The target is the HPr family phosphocarrier protein from Lachnospiraceae, and the binder is a nanobody; residues are numbered sequentially along each chain as shown.

Target sequence: MHSYKVHFNNAEQVFDFVTKIRKFDFDMDLKAGCRIVDAKSIVSAAAISDASELTLQIHADDCSEVLDCISPYLAA
Starting binder sequence: QVQLVESGGGLVQAGGSLRLSCAASGSTISGYEMGWYRQAPGKERELVAAIDTSGGETYYADSVKGRFTISRDNAKNTVYLQMNSLKPEDTAVYYCAAYDSYTSATYWGQGTQVTVSS

Predicted complex (target, then binder):
Amino acid sequence: MHSYKVHFNNAEQVFDFVTKIRKFDFDMDLKAGCRIVDAKSIVSAAAISDASELTLQIHADDCSEVLDCISPYLAA
Amino acid sequence: QVQLVESGGGLVQAGGSLRLSCAASGSTISGYEMGWYRQAPGKERELVAAIDTSGGETYYADSVKGRFTISRDNAKNTVYLQMNSLKPEDTAVYYCAAYDSYTSATYWGQGTQVTVSS
């Protein structure tokens, strides 16, 4: 499992993010504090996206393609 | 596995309305988060609308808010997109999608063409 901080400025970015990661077969989650939700669910991602700190959890050995796809949303 | 078939697309004048249908077979849609996406020539596929498993929550792209309505009828195994006040920029192939959180898989229909003339 690999973890990366992510950030979204608005709902449009959340929708684009979910659309992009749905191309991959492995599981991904969004975490905010104690809350962990399915990153590929538009409903769940929208509900958690207002949190101040969001972490994408990627359940795969190789994340390189995912990171390329979502690079605009990766936070420092 | 679910199979999705879109219908209801066509040619319509600006300001007009269309209703898209997505008929599902092979599995009930009651457990799936459903969505409508569109892809115009030379553009990436984009989310238009999404609806949760029960129909209690819906989400819309900013470009279609107030004009489009997604709904689902689990008894008929069908999802709808009511498109009102259509604009030429709505011209695209519209795809129905079903997301299964259990398998983490997304299933896509073949798409239906919507063309809005001025």

Every structure and every binding outcome described here comes from a structure prediction model, not from a laboratory measurement.

## Aspartate at 33, leucine at 104

The first variant places aspartate in place of Glu33 and leucine in place of Ser104. In the starting binder, the first incumbent, Glu33 lies in CDR1. It forms a salt bridge with the target's Arg22, and its side chain hydrogen-bonds to Ser41 and to the backbone of Ile42 and Val43. Ser104, in CDR3, hydrogen-bonds to Asp27 and Lys40.

Note on aspartate at 33 with leucine at 104: predicted binding goes down sharply. The model finds no dependable placement for the variant, so there are no new contacts to read. Aspartate keeps the charge but is shorter, and leucine cannot hydrogen-bond through its side chain; either change may contribute. The incumbent stands.

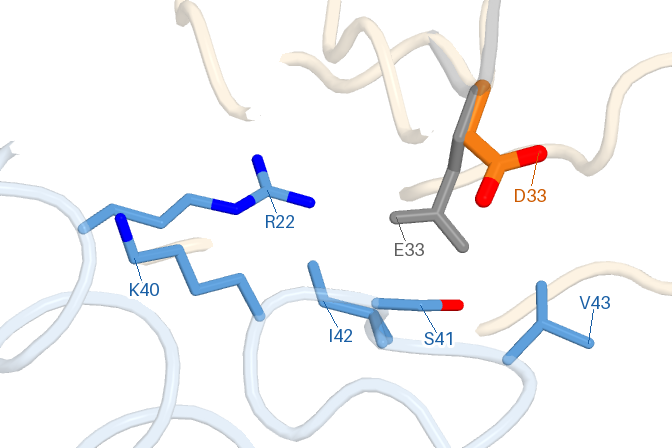
Aspartate in place of Glu33, laid onto the earlier pose, with the old side chain gray, the new one orange and target residues Arg22, Lys40, Ser41, Ile42 and Val43 blue. The close-ups each come from a single predicted structure, whose polar contacts are dashed; a bond that most other predictions lack is treated as absent in the text.

## Serine at 56, tryptophan at 99

Here serine stands in place of Gly56 and tryptophan in place of Tyr99. Gly56, in CDR2, has no steady contact with the target. Tyr99, in CDR3, lies against Arg22, Asp38, Lys40 and Ser41 and hydrogen-bonds to Asp38.

If both substitutions were made, binding to the target would probably be compromised, by a plain margin. The binder adopts a different pose, in which Trp99 rests on Phe15 and Ile42, and Ser56 still has no steady contact. The large, mostly apolar tryptophan may favor that greasy surface over the polar one tyrosine occupies. The incumbent is unchanged.

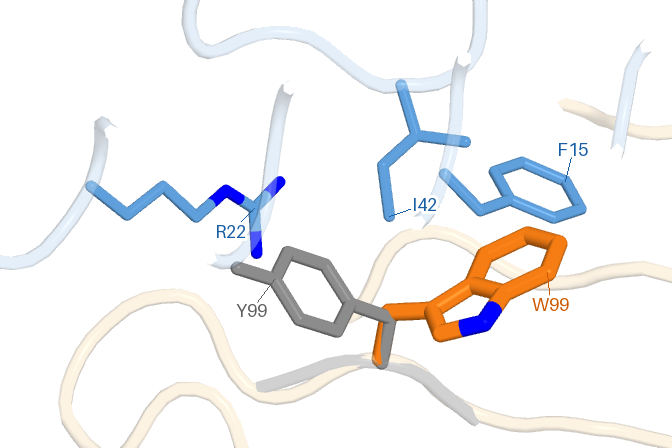
Tryptophan in place of Tyr99, with the old binder laid onto the new pose, near target residues Phe15, Arg22 and Ile42.

## Threonine at 57, glycine at 102, valine at 106

Three substitutions come together: threonine in place of Glu57, glycine in place of Tyr102 and valine in place of Thr106. Glu57, in CDR2, only grazes Val43. Tyr102 and Thr106 belong to CDR3; the first has no steady target contact, and the second just reaches Arg22.

Binding to the target, given these three substitutions, is predicted to rise plainly. Val106 now rests firmly against Arg22, while positions 57 and 102 look much as before. Tyr59 loses its contact with Ile42, and Ser104 its backbone hydrogen bond to Lys40. Valine's less polar side chain may suit the carbon-rich part of Arg22, but the three effects cannot be separated. All three substitutions carry forward into the new incumbent.

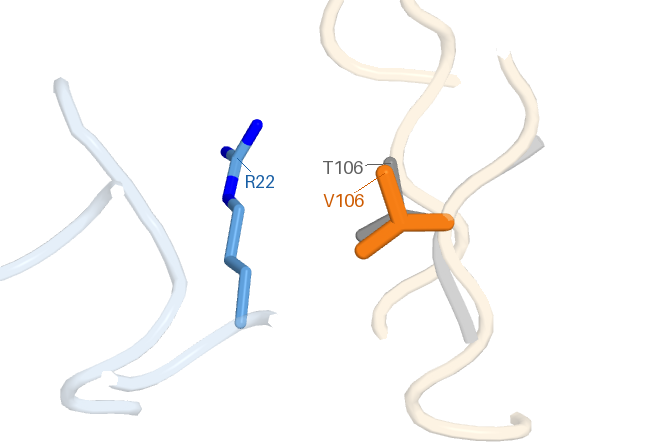
Valine in place of Thr106, near target residue Arg22.

## Arginine at 56, alanine at 99

This variant has arginine in place of Gly56 and alanine in place of Tyr99. Gly56 remains without a steady contact; Tyr99 still covers Arg22, Asp38, Lys40 and Ser41 and hydrogen-bonds to Asp38.

Versus the incumbent, the pair is predicted to bind far worse. No trustworthy pose emerges. Alanine has neither the ring nor the hydroxyl of tyrosine, which may leave this polar patch uncovered, though the arginine could also contribute. Neither substitution is kept.

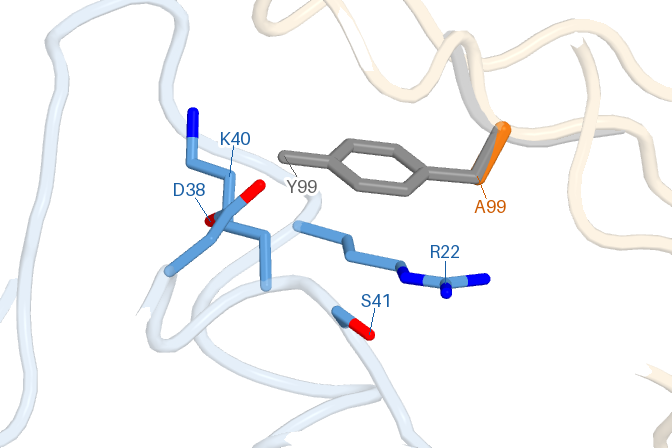
Alanine in place of Tyr99, laid onto the earlier pose, near target residues Arg22, Asp38, Lys40 and Ser41.

## Valine at 59, arginine at 101

Valine takes the place of Tyr59 and arginine the place of Ser101. Tyr59, in CDR2, lies on Phe15, Val43 and Ala46. Ser101, in CDR3, makes only slight contact with Asp38.

Seemingly, this variant's predicted affinity for the target is plainly higher than the incumbent's. Yet Val59 touches only Phe15, and Arg101 meets Asp38 as lightly as serine did. Elsewhere, Tyr37 gains a hydrogen bond to Thr19, and the binder's Asp62 moves away from Glu12, a residue of like charge. Relief of that repulsion may help, but the contacts do not settle the matter. Both substitutions join the incumbent.

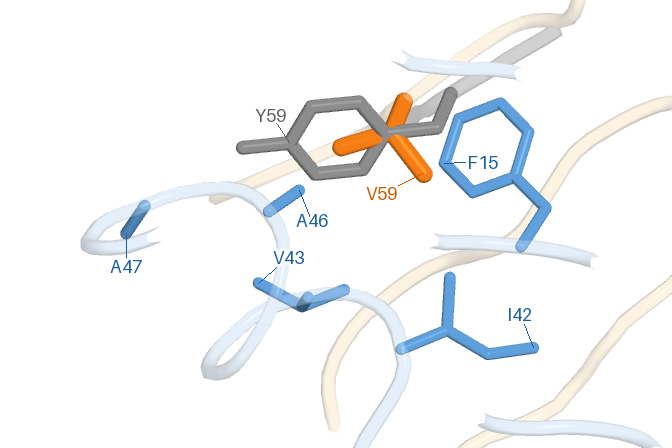
Valine in place of Tyr59, near target residues Phe15, Ile42, Val43, Ala46 and Ala47.

## Tryptophan at 52, glutamine at 99

Tryptophan replaces Asp52 and glutamine replaces Tyr99. Asp52, in CDR2, rests against Val43, and Tyr99 keeps its contacts with Arg22, Asp38, Lys40 and Ser41, including the hydrogen bond to Asp38.

The double mutant should, by prediction, bind the target far less avidly than the incumbent. The model again gives no reliable pose. Glutamine is polar but lacks an aromatic ring, and tryptophan is much bulkier than aspartate; the result does not show which matters more. The incumbent remains.

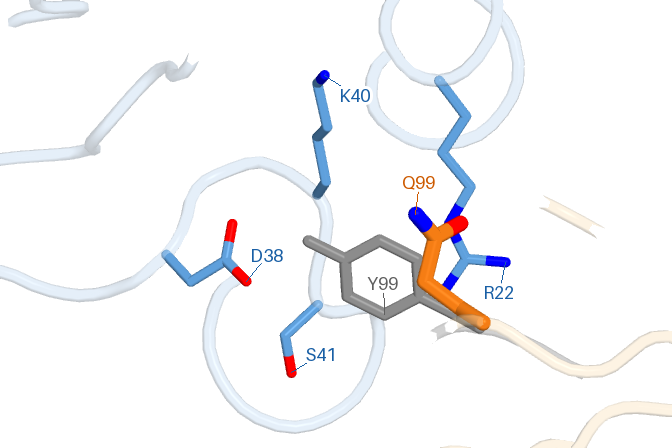
Glutamine in place of Tyr99, laid onto the earlier pose, near target residues Arg22, Asp38, Lys40 and Ser41.

## Arginine at 33, threonine at 99

Arginine now stands in place of Glu33 and threonine in place of Tyr99. Glu33 pairs with Arg22 and hydrogen-bonds to Ser41 and to the backbone of Ile42 and Val43; Tyr99 covers the neighboring polar patch and hydrogen-bonds to Asp38.

Note on arginine at 33 with threonine at 99: predicted binding goes down heavily, with no credible pose. Arginine would set a positive charge near the target's own Arg22, a likely source of repulsion, while the loss of the aromatic ring at 99 may add to the damage. The incumbent is retained.

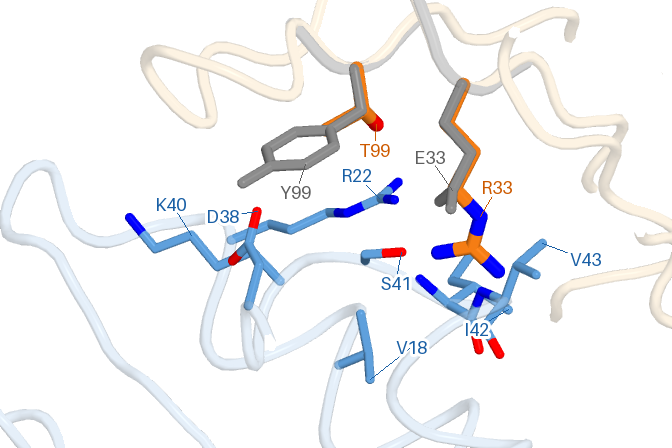
Arginine in place of Glu33 and threonine in place of Tyr99, laid onto the earlier pose, near target residues Val18, Arg22, Asp38, Lys40, Ser41, Ile42 and Val43.

## Asparagine at 104, leucine at 106

Asparagine replaces Ser104, and leucine replaces the Val106 gained earlier. In the incumbent, Ser104 hydrogen-bonds to Asp27 and Val106 lies against Arg22.

If these substitutions were made, predicted binding would probably be compromised, to a plain degree. Asn104 nonetheless hydrogen-bonds to Lys40 and to the backbone of Asp25, and Leu106 still reaches Arg22. Asp62 also returns to the neighborhood of Glu12, where like charges may repel. Added contacts evidently do not guarantee a better prediction. The incumbent holds.

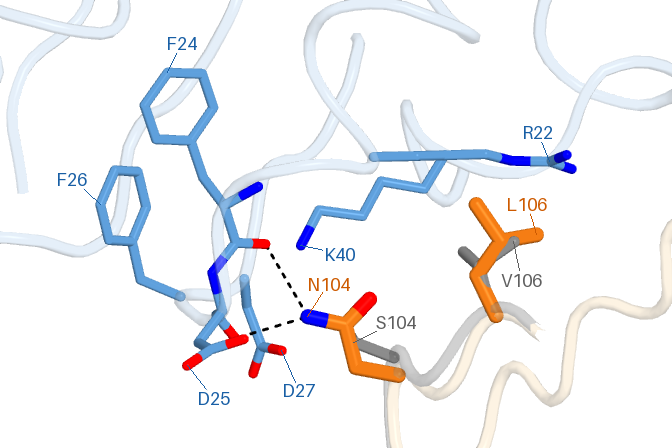
Asparagine in place of Ser104 and leucine in place of Val106, near target residues Arg22, Phe24, Asp25, Phe26, Asp27 and Lys40.

## Glutamate at 52, leucine at 59, tryptophan at 99

This variant combines glutamate in place of Asp52, leucine in place of Val59 and tryptophan in place of Tyr99. Asp52 touches Val43, Val59 touches Phe15, and Tyr99 has its usual contacts along with the hydrogen bond to Asp38.

Binding to the target, given the three substitutions, is predicted to drop steeply. Glu52 still meets Val43, while Leu59 shifts to Ile42 and Ala46. Trp99 touches the same four residues as tyrosine did, but without the hydrogen bond to Asp38. That missing polar link may be part of the cost, although three changes are mixed here. None is adopted.

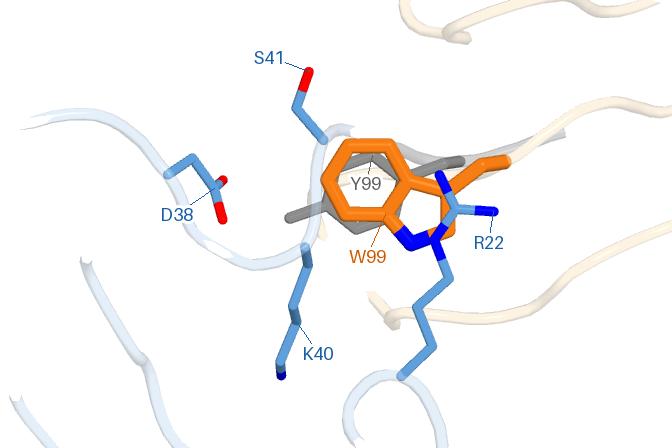
Tryptophan in place of Tyr99, near target residues Arg22, Asp38, Lys40 and Ser41.

## Valine at 51, tryptophan at 101

Valine takes the place of Ile51, and tryptophan the place of Arg101. Ile51, in CDR2, makes slight contact with Val43; Arg101 makes slight contact with Asp38.

Versus the incumbent, the pair is predicted to bind worse, by a plain margin. Val51 behaves like isoleucine, while Trp101 lies more fully on Asp38 and Ser41. A large aromatic group may be poorly suited to so polar a spot, even when it touches more of it. The incumbent stays in place.

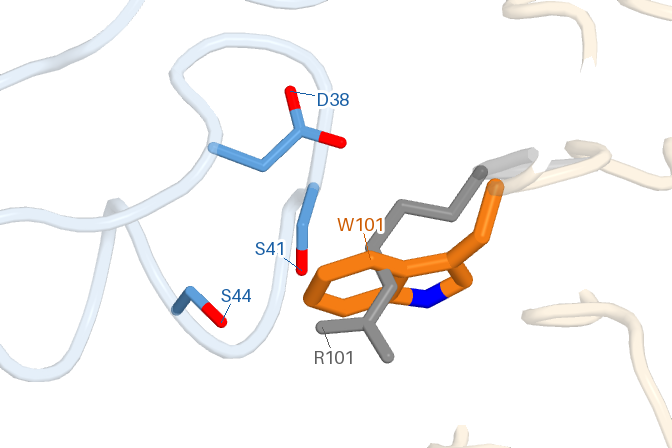
Tryptophan in place of Arg101, near target residues Asp38, Ser41 and Ser44.

## Valine at 50, glutamate at 99

Valine replaces Ala50 and glutamate replaces Tyr99. Ala50, in CDR2, rests on Ile42. Tyr99 spans Arg22, Asp38, Lys40 and Ser41 and hydrogen-bonds to Asp38.

Seemingly, the variant's predicted affinity for the target is far lower than the incumbent's. The pose shifts: Val50 meets Ile42 and Val43, and Glu99 forms a salt bridge with Arg22, but Glu33 loses its own. The new acid may compete with Glu33 for the same arginine, trading one ionic contact for another. The incumbent is not replaced.

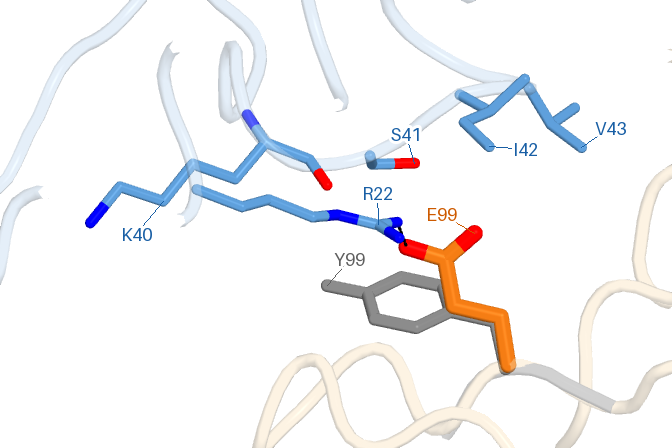
Glutamate in place of Tyr99, with the old binder laid onto the new pose, near target residues Arg22, Lys40, Ser41, Ile42 and Val43.

## Leucine at 57, glutamate at 101

Leucine stands in place of Thr57 and glutamate in place of Arg101. Thr57 now rests on Val43, and Arg101 still lightly touches Asp38.

The double mutant should, by prediction, bind the target about as the incumbent does. Leu57 keeps the contact with Val43, and Glu101 lightly meets Asp38 and Ser41. Reversing the charge beside Asp38 might be expected to hurt; with so slight a contact its effect may be small, or leucine may offset it. The incumbent is kept.

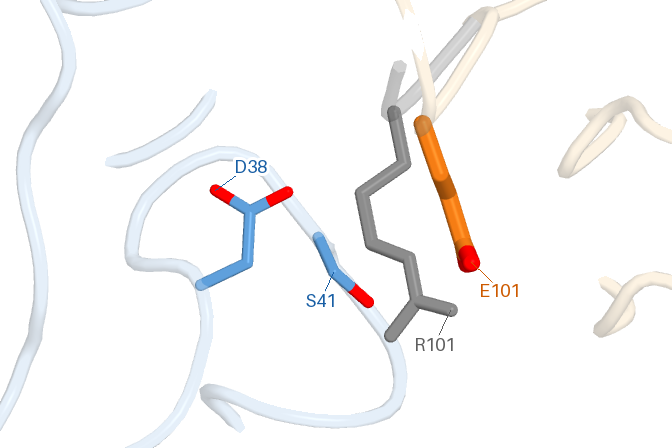
Glutamate in place of Arg101, near target residues Asp38 and Ser41.

## Leucine at 51, asparagine at 99, serine at 106

Three substitutions are made: leucine in place of Ile51, asparagine in place of Tyr99 and serine in place of Val106. Ile51 grazes Val43, Tyr99 has its broad polar contacts, and Val106 lies on Arg22.

Note on this triple substitution: predicted binding goes down by a large margin. Leu51 changes little, Asn99 reaches only Arg22, and Ser106 has no steady contact. Smaller side chains at 99 and 106 probably leave Arg22 less well covered, though their shares cannot be told apart. The incumbent continues.

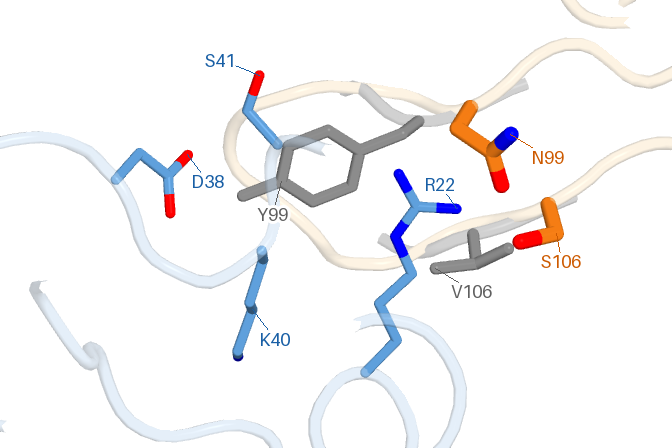
Asparagine in place of Tyr99 and serine in place of Val106, near target residues Arg22, Asp38, Lys40 and Ser41.

## Phenylalanine at 99, serine at 101

Phenylalanine replaces Tyr99, and serine, the starting residue, replaces Arg101. Tyr99 hydrogen-bonds to Asp38 and touches Arg22, Lys40 and Ser41; Arg101 brushes Asp38.

If both substitutions were made, predicted binding would probably be badly compromised. Phe99 touches Arg22 and Ile42 only, Ser101 has no steady contact, and Glu33 loses its salt bridge with Arg22. Phenylalanine keeps the ring but not the hydroxyl, so the lost polar contact with Asp38 may matter. The incumbent is unaltered.

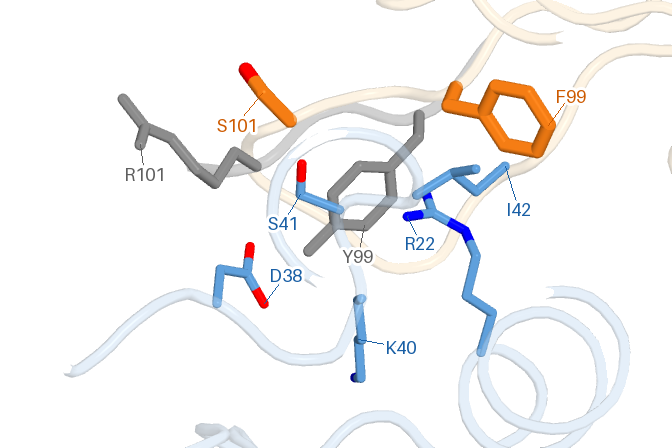
Phenylalanine in place of Tyr99 and serine in place of Arg101, near target residues Arg22, Asp38, Lys40, Ser41 and Ile42.

## Phenylalanine at 52, tryptophan at 99

Phenylalanine takes the place of Asp52, and tryptophan the place of Tyr99. Asp52 touches Val43; Tyr99 makes its familiar contacts and hydrogen bond.

Binding to the target, given this pair, is predicted to drop severely. The pose shifts, with Phe52 still on Val43 and Trp99 on Arg22 and Ile42. Contact with Asp38, Lys40 and Ser41 is gone from position 99, which may reflect tryptophan's lower polarity. The incumbent survives intact.

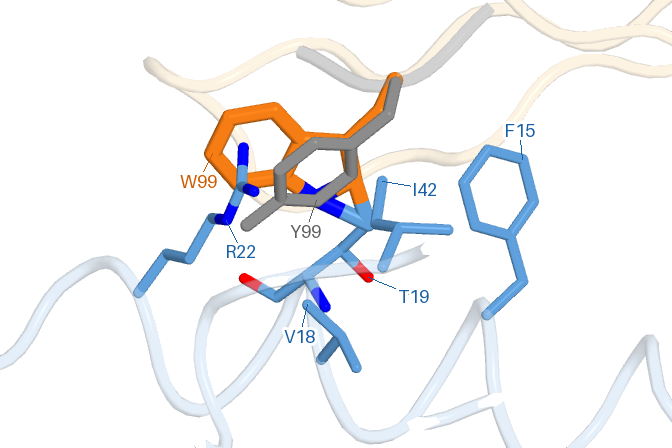
Tryptophan in place of Tyr99, with the old binder laid onto the new pose, near target residues Phe15, Val18, Thr19, Arg22 and Ile42.

## Glutamate at 57, tyrosine at 59, serine at 101

This variant restores three starting residues: glutamate in place of Thr57, tyrosine in place of Val59 and serine in place of Arg101. Thr57 rests on Val43, Val59 on Phe15, and Arg101 lightly on Asp38.

Versus the incumbent, the triple reversal is predicted to bind far worse. Tyr59 recovers contacts with Phe15, Val43 and Ala46, but Glu57 loses its steady contact, and Tyr37 loses its hydrogen bond to Thr19. Charged glutamate may suit apolar Val43 less well than threonine, though no single reversal can be blamed. The incumbent keeps its three residues.

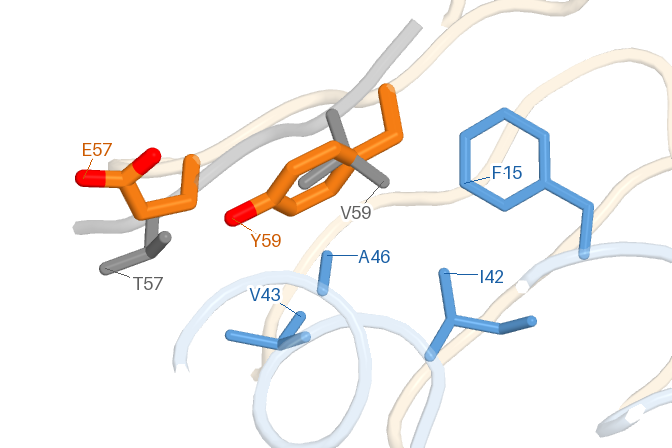
Tyrosine in place of Val59 and glutamate in place of Thr57, near target residues Phe15, Ile42, Val43 and Ala46.

## Threonine at 100, arginine at 104

Threonine replaces Asp100 and arginine replaces Ser104, both in CDR3. Asp100 has no steady target contact; Ser104 hydrogen-bonds to Asp27.

Seemingly, the variant's predicted affinity for the target is plainly higher than the incumbent's. Neither new residue holds a steady contact, and the serine's hydrogen bond is lost. The gain appears next door, where Arg101 now forms salt bridges with Asp27 and Asp29. Removing a negative charge and adding a positive one may make the loop more compatible with this acidic surface. Both substitutions are adopted.

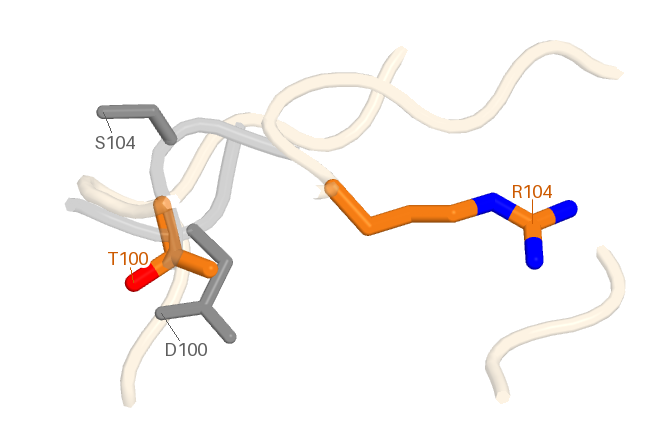
Arginine in place of Ser104 and threonine in place of Asp100, with the old binder laid onto the new pose and no target residue close enough to be drawn.

## The final binder

This last variant is the overall best, and it is predicted to bind far better than the starting binder. It carries Thr57, Val59, Thr100, Arg101, Gly102, Arg104 and Val106.

Final binder sequence: QVQLVESGGGLVQAGGSLRLSCAASGSTISGYEMGWYRQAPGKERELVAAIDTSGGTTVYADSVKGRFTISRDNAKNTVYLQMNSLKPEDTAVYYCAAYTRGTRAVYWGQGTQVTVSS

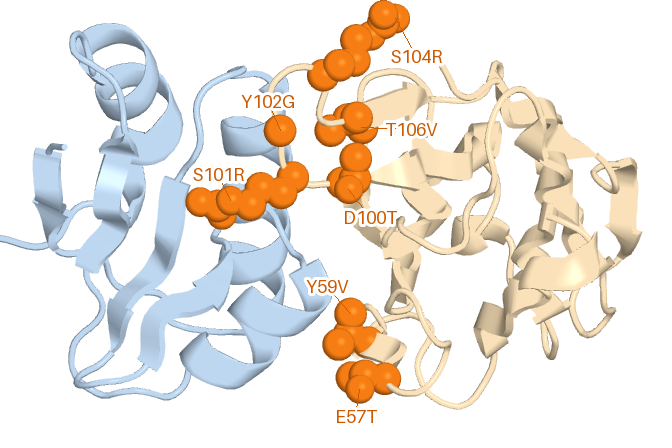
The whole final complex, with the target pale blue, the binder pale orange and the side chains that differ from the start shown as orange spheres.

## What this target wants from a binder

The predictions favor keeping Glu33 and Tyr99. Glu33 offers an acid of suitable length to Arg22, Ser41 and the backbone of Ile42 and Val43; both replacements fare far worse, though each has a partner substitution. Position 99 wants an aromatic ring with a polar hydroxyl, facing Arg22, Asp38, Lys40 and Ser41. All nine variants that alter it are predicted to lose binding, again always in company.

Around Phe15, Ile42, Val43 and Ala46, the predictions favor modest side chains: Leu47 and Ala50 sit here, with Val59 on Phe15 and Thr57 on Val43. At 106, valine against Arg22 is preferred in the combinations tried, over threonine, leucine and serine.

The acidic residues Asp27, Asp29 and Asp38 appear to welcome a positive charge. Arg101 meets all three in the final model, but glutamate there, paired with Leu57, once scarcely changed the prediction, so the benefit probably depends on the surrounding loop. Best avoided are tryptophan at 99, a positive charge at 33, and the assumption that more contacts must mean stronger binding.